The target is a protein annotated as "Predicted secreted protein".

Target sequence: MSETCKSGAFTGRDVAVFYAIACPSAKPEEGGYKPLGMMRGKTLSVEWESADATADKSADYTKESLVTYKSVSFSGDGVSRSDDTYNQKALKRHVMSPGTATGNQPYVWLKIVSATDVTEGAFLCTSFKEEAPYDDVTTWSIECESAGQVTVTDPVAA

Starting minibinder sequence: GLSLAEKMALTVELNKEYEKAKGFEAKSRVMERIAKVWLGKMPDSVISEMFRDLRESMRPMMKHEAERLGIPPHHQ

The predicted pose of the binder on its target:
Amino acid sequence: MSETCKSGAFTGRDVAVFYAIACPSAKPEEGGYKPLGMMRGKTLSVEWESADATADKSADYTKESLVTYKSVSFSGDGVSRSDDTYNQKALKRHVMSPGTATGNQPYVWLKIVSATDVTEGAFLCTSFKEEAPYDDVTTWSIECESAGQVTVTDPVAA
Amino acid sequence: GLSLAEKMALTVELNKEYEKAKGFEAKSRVMERIAKVWLGKMPDSVISEMFRDLRESMRPMMKHEAERLGIPPHHQ
Repeated sequence: MSETCKSGAFTGRDVAVFYAIACPSAKPEEGGYKPLGMMRGKTLSVEWESADATADKSADYTKESLVTYKSVSFSGDGVSRSDDTYNQKALKRHVMSPGTATGNQPYVWLKIVSATDVTEGAFLCTSFKEEAPYDDVTTWSIECESAGQVTVTDPVAA
Repeated sequence: GLSLAEKMALTVELNKEYEKAKGFEAKSRVMERIAKVWLGKMPDSVISEMFRDLRESMRPMMKHEAERLGIPPHHQ
């Protein structure tokens, strides 16, 4: 029903992704995130709760610059170094063989920084792929589904 | 550290710079500054190195795309 939550610029091509391996109940402190890399292009699928799906700013909403989403799917691809400088191998190992600290599930907290907003939340990382290295560069891709509430801070929409 | 309000105010100004920036190199440099605002506990050098590596990695892909498209129309 409602078409848009954003007031303007989008650039899914330039997203910096940071992660912390933790259960959905254990939100990491800001310093607990590690860089994963940059992504070109992203797919962000969002489902609103019915009361939140209206575009009517005069309704019961008291603030619009910070929203909480009920369901989010995130996917994209990027480049990184083949020498694990940006922690992609640790995430790959976690996805392939999740440990007991996360209940044998590939839970991961993501902080996704774009030019217009910051998205943070717990995700289930269902796929992590790396292409074989060519020189110093590895191409990687990730597919994730939210595993709890996802928070978007959008200072530009205000 | 910066307060949430300060982070939001800085991001509004940086987004204006991002929209004015021309080309992936300039836009990437603005994105680097935005990331430093929101990940202030991460050393600036780590963030800067990540964005430098991105720019270096993207140049061959940007060059390939330009070559795919790049017969100048004025070359007749």

Every structure and every effect on binding described here is computed, not measured.

Problem: Do Tyr18Phe and Met42Arg together weaken the interaction between the binder and the target?

Solution: Yes, they weaken the predicted interaction. The binder loses a hydroxyl in helix 1 and trades a hydrophobic loop residue for a positive charge. Neither this variant nor the start can be placed reliably on the target, so contacts cannot explain the result. The start remains the incumbent, the best design so far and the basis of the next trial.

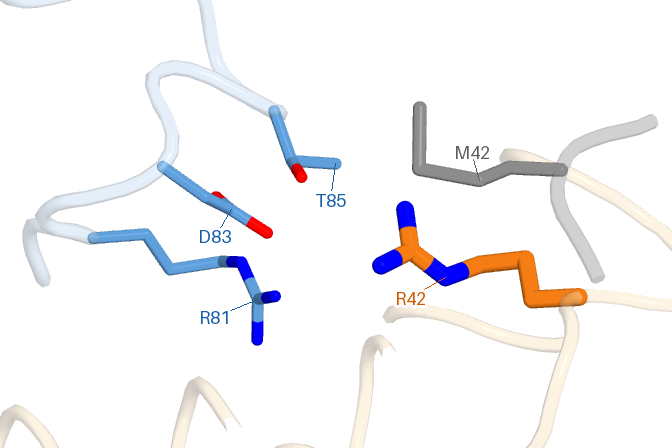
Met42Arg near target Arg81, Asp83 and Thr85, with the old binder laid onto the new pose, the old side chain gray, the new one orange and target residues blue. In every panel, a dashed line is a polar contact in that particular model; the text goes by what most predictions agree on, which may be fewer bonds.

Problem: Could Leu4Ala give the binder a tighter hold on the target?

Solution: No, the modelled hold is looser, and Leu4 stays. Alanine suits a helix, but it strips most of the hydrophobic side chain from this spot early in helix 1. With both poses uncertain, no particular lost contact can be blamed.

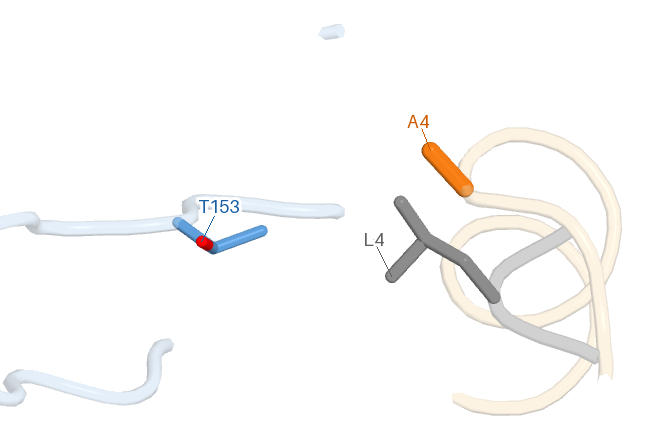
Leu4Ala beside target Thr153.

Problem: Do Glu19Asn and Leu39Val reduce the binder's affinity for the target?

Solution: Yes, predicted affinity seems to decrease, and neither is kept. Helix 1 loses a negative charge, while loop position 39 gets a shorter side chain that branches next to the backbone. There are no dependable contacts to compare, and either replacement could be responsible.

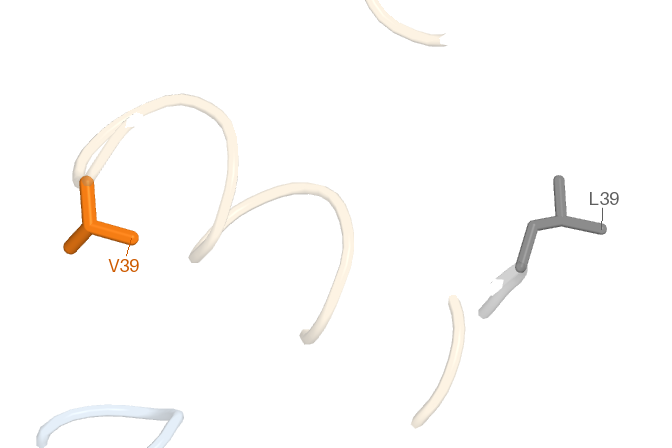
Leu39Val, with the old binder laid onto the new pose and no target residue close enough to draw.

Problem: Does Phe51Arg weaken the interaction?

Solution: Yes, the computed interaction is weaker, so Phe51 stays. An aromatic ring in binder helix 3 gives way to a charged group that is costly to bury. The position may prefer a hydrophobic residue, though no trustworthy pose in this trial supports that inference.

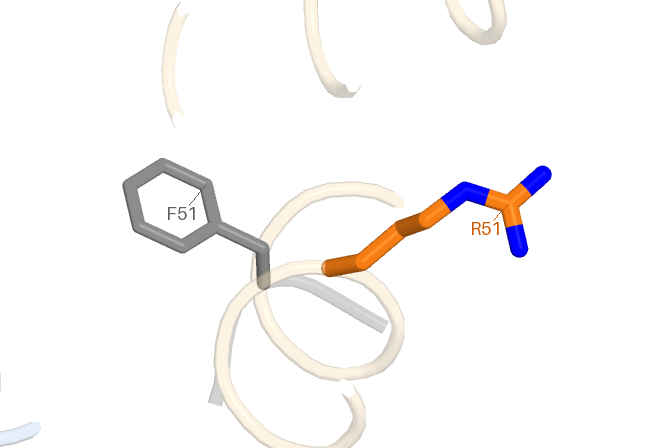
Phe51Arg, with the old binder superimposed on the new pose and no target residue within drawing range.

Problem: Could Glu49Trp with Asp53His give the binder a tighter hold?

Solution: No, a looser hold is predicted, and the incumbent stands. Two acidic side chains in helix 3 become rings, adding bulk and removing negative charge. Where they would meet the target is unresolved, and their effects cannot be separated.

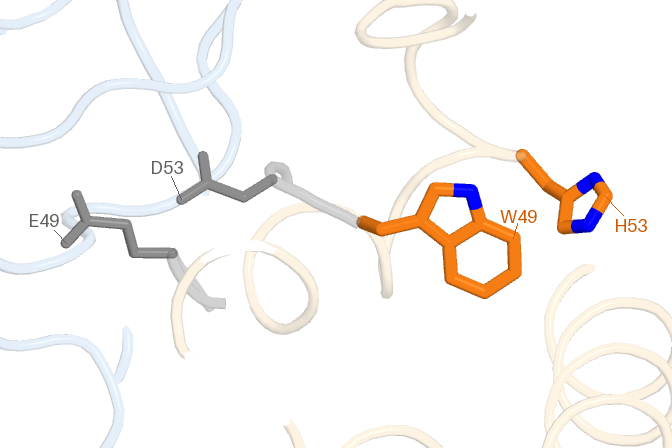
Glu49Trp and Asp53His, with the old binder laid onto the new pose and no target residue near enough to show.

Problem: Does Met31Gln reduce the binder's affinity?

Solution: Yes, computed affinity seems to fall, and Met31 is retained. Glutamine is about as long as methionine but ends in a polar amide that needs hydrogen-bond partners. This suggests that polarity is the trouble at this helix 2 position, although the binder's placement is uncertain.

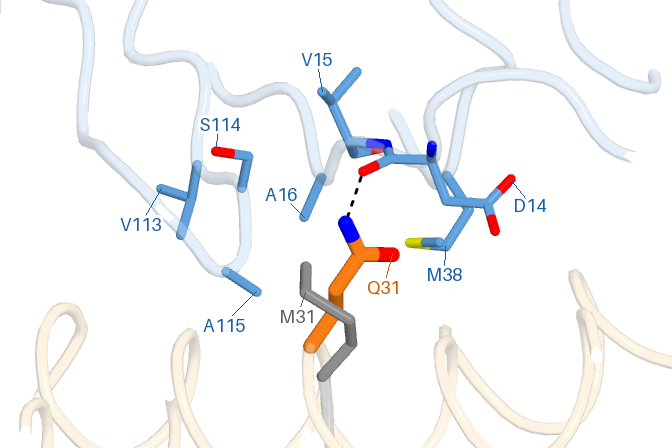
Met31Gln among target residues including Met38, Val113, Ser114 and Ala115.

Problem: Does Met8Arg weaken the interaction with the target?

Solution: Yes, it weakens the modelled interaction and is dropped. Both side chains are long and flexible, but arginine puts a charge where helix 1 offers a nonpolar surface. Poorer hydrophobic packing is a plausible cause, with no reliable contacts to confirm it.

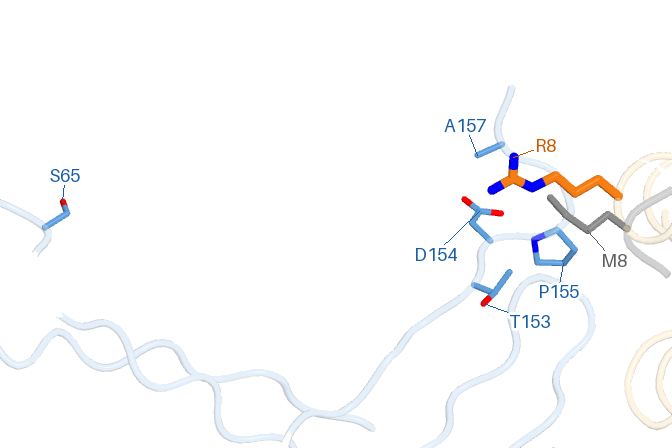
Met8Arg near target Ser65, Thr153, Asp154 and Pro155.

Problem: Could Val12Lys and Asn15Glu tighten the binder's hold?

Solution: No, the hold is expected to loosen, so Val12 and Asn15 remain. The new opposite charges sit about a turn apart on helix 1 and could pair with each other, but they also make that face bulkier and more polar. The poses are too doubtful to show which change matters.

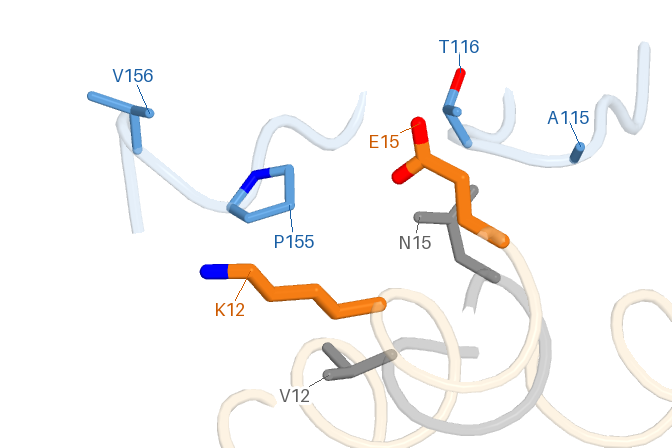
Val12Lys and Asn15Glu with target Ala115, Thr116, Pro155 and Val156.

Problem: Do Trp38His and Met50Leu reduce affinity for the target?

Solution: Yes, modelled affinity seems to decrease, and both are discarded. Helix 2 exchanges a broad indole for a smaller, more polar ring, while position 50 in helix 3 stays hydrophobic but becomes branched. Either could disturb packing, and the binding geometry is too uncertain to say more.

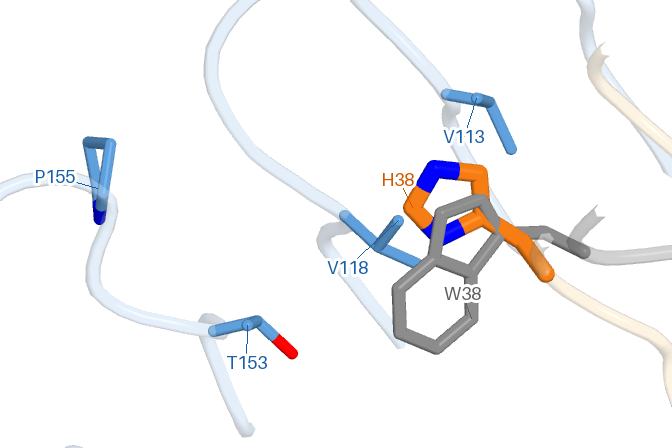
Trp38His with target Val113, Val118, Thr153 and Pro155.

Problem: Do Leu39Tyr and Phe51Gln weaken the interaction?

Solution: Yes, the predicted interaction weakens, and the incumbent is unchanged. The binder's loop gains a rigid aromatic ring as helix 3 loses one. As with Phe51Arg, a polar residue at 51 accompanies a loss, but tyrosine may share the blame, and no credible pose settles the matter.

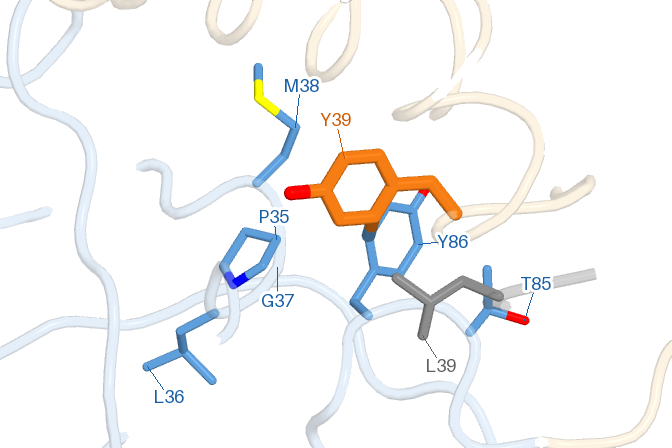
Leu39Tyr near target Pro35, Met38 and Tyr86, with the old binder laid onto the new pose.

Problem: Could Tyr18His with Glu49Phe give a tighter hold on the target?

Solution: No, the computed hold is looser, and neither carries forward. The ring at binder position 18 shrinks, and a hydrophobic ring replaces the charge at 49. Both positions have now appeared in two unfavorable pairs, but never alone, and this trial offers no firm contacts to interpret.

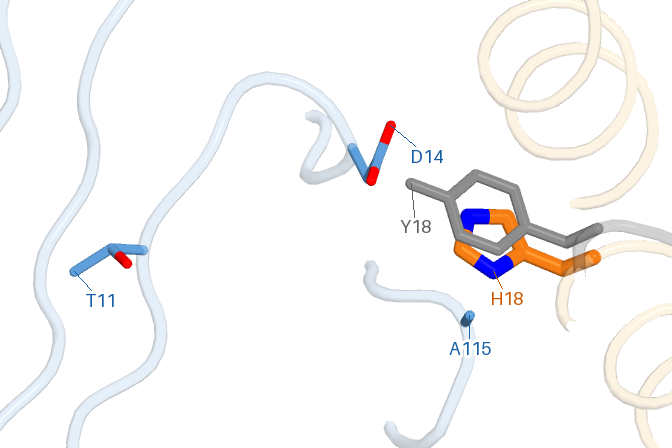
Tyr18His with target Thr11, Asp14 and Ala115.

Problem: Does Asp53Lys reduce the binder's affinity?

Solution: Yes, predicted affinity seems to drop, so Asp53 stays. This replacement reverses a charge on helix 3 and lengthens the side chain. Either property might matter, since neither design has a well-defined position on the target.

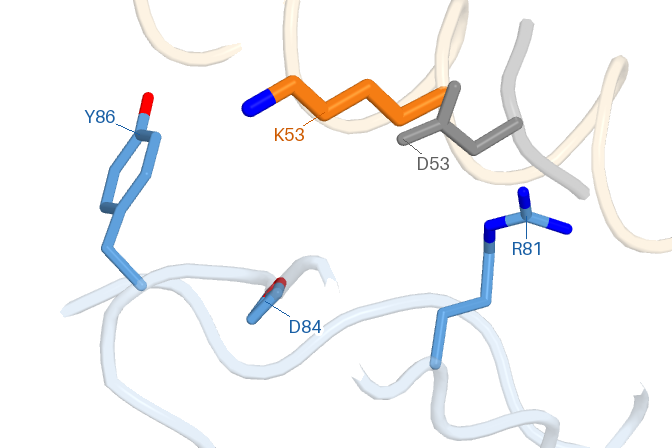
Asp53Lys near target Arg81, Asp84 and Tyr86.

Problem: Does Leu39Met weaken the interaction between the binder and the target?

Solution: No, the predicted interaction tightens greatly, and this variant becomes the incumbent. With leucine, the binder has no reliable placement. With methionine it does, and this loop residue rests against target Phe18, Tyr33 and Lys111.

Methionine is unbranched and flexible, and its polarizable sulfur sits well against aromatic rings. It plausibly fits among those two rings and the lysine's hydrocarbon stem in a way that branched leucine cannot. The earlier results with short valine and bulky tyrosine agree with this reading, though each came with a second replacement.

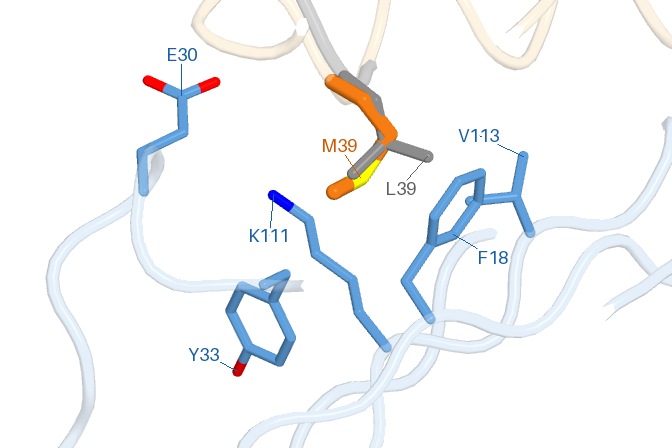
Leu39Met with target Phe18, Glu30, Tyr33, Lys111 and Val113.

Problem: Could Asp53Glu and Ser57Asp give the binder a tighter hold?

Solution: No, the modelled hold is looser, and neither is adopted. In the incumbent's helix 3, Asp53 hydrogen-bonds to target Ser80 and lies against Arg81 and Tyr86. Binder Ser57 touches target Val79 and Ser80 and hydrogen-bonds to the backbone of Arg81.

After the replacements, both new acids form salt bridges with target Arg81, and binder Glu53, Leu54 and Asp57 make hydrogen bonds with target Tyr86, the first two involving backbone. However, binder Glu56 loses its own salt bridge to Arg81, and binder Met61 leaves target Tyr134. The acids may be competing for one arginine, rearranging the interface at a net cost.

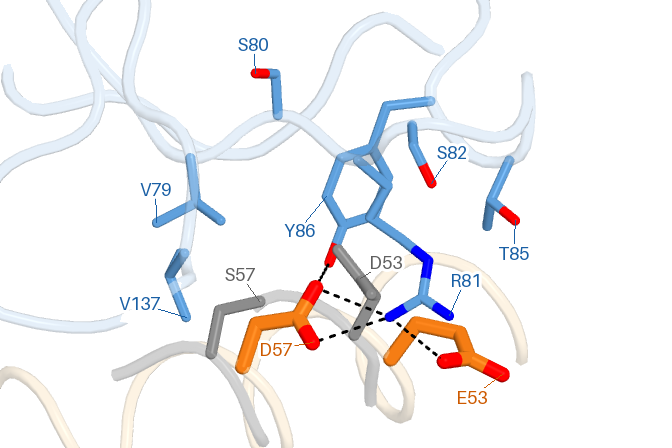
Asp53Glu and Ser57Asp among target residues including Val79, Ser80, Arg81 and Tyr86.

Problem: Does Lys63Arg reduce the binder's affinity for the target?

Solution: Yes, computed affinity seems to decrease, and Lys63 stays. Neither side chain makes a lasting target contact from this helix 3 position. Elsewhere, binder Met50 gains a backbone hydrogen bond with target Tyr86, but binder Ala35, Glu56 and Ser57 lose contacts with target Phe18, Arg81 and Ser80, respectively. The effect is presumably indirect, as local contacts do not explain it.

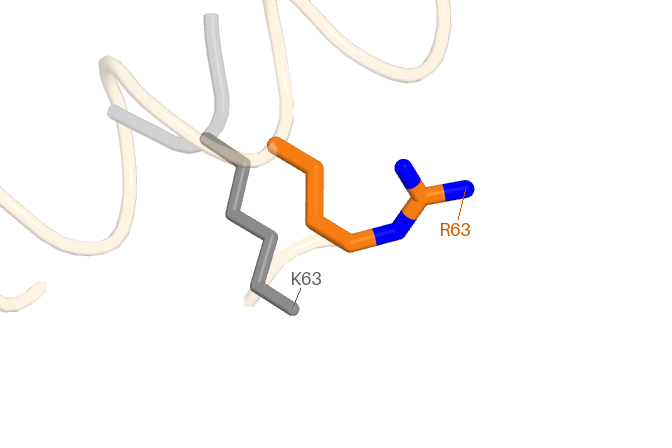
Lys63Arg, with no target residue close enough to draw.

Problem: Do Leu54Tyr and Pro60Glu weaken the interaction?

Solution: No, the predicted interaction tightens, and both join Met39 in the incumbent. Binder Tyr54 presses against target Met38 as leucine does, now offering it an aromatic face. Binder Pro60 touches target Val137, whereas Glu60 sits near the like charge of target Asp136, which in itself looks unfavorable.

Farther along helix 3, however, binder His64 and Glu65 gain hydrogen bonds to target Asp136 and Tyr134, respectively. Proline interrupts a helix's backbone hydrogen bonding, so removing it may let this stretch settle against the target. Neither replacement is tested alone, so the credit belongs to the pair.

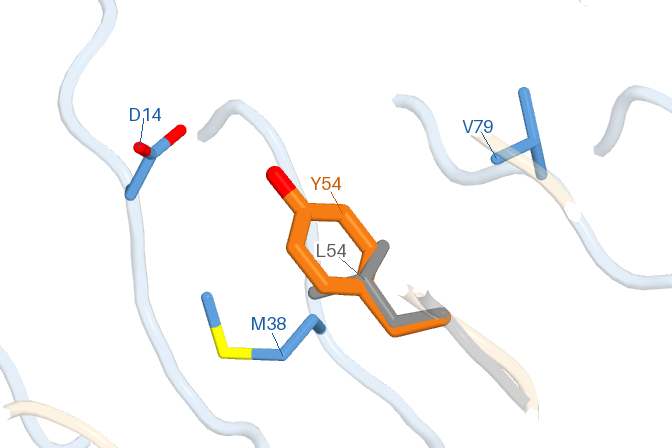
Leu54Tyr with target Asp14, Met38 and Val79.

The best design overall carries Leu39Met, Leu54Tyr and Pro60Glu. Its interface is modelled with confidence, and its predicted binding is far better than that of the start.

Final sequence: GLSLAEKMALTVELNKEYEKAKGFEAKSRVMERIAKVWMGKMPDSVISEMFRDYRESMREMMKHEAERLGIPPHHQ

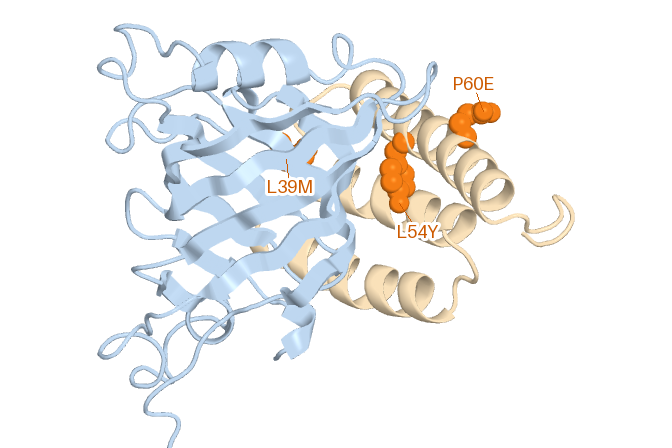
The whole final complex, with the target pale blue, the binder pale orange and the changed side chains Met39, Tyr54 and Glu60 as orange spheres.

What, then, does this target want? The predictions favor a broad, largely hydrophobic face, with the clearest preference being flexible methionine at binder position 39, against target Phe18, Tyr33 and Lys111. Binder Ala35, Met42 and Met50 also gather around target Phe18. Binder Met31, Phe51 and Tyr54 cover target Met38, Trp38 spans target Val113, Val118 and Thr153, and binder Met8 and Val12 meet target Pro155. These contacts suggest why polar or charged replacements at 8, 31 and 51 fare poorly, though those are tested only in the starting design.

Along helix 3, the predictions favor hydrogen bonding: small Ser57 to the backbone of target Arg81, and His64 and Glu65 to the target loop bearing Tyr134 and Asp136, with Tyr54 and Glu60 taken together. They disfavor replacing the nonpolar contact residues with polar ones, lysine at 53, combining Glu53 and Asp57 beside target Arg81, and even the mild-looking switch to arginine at 63.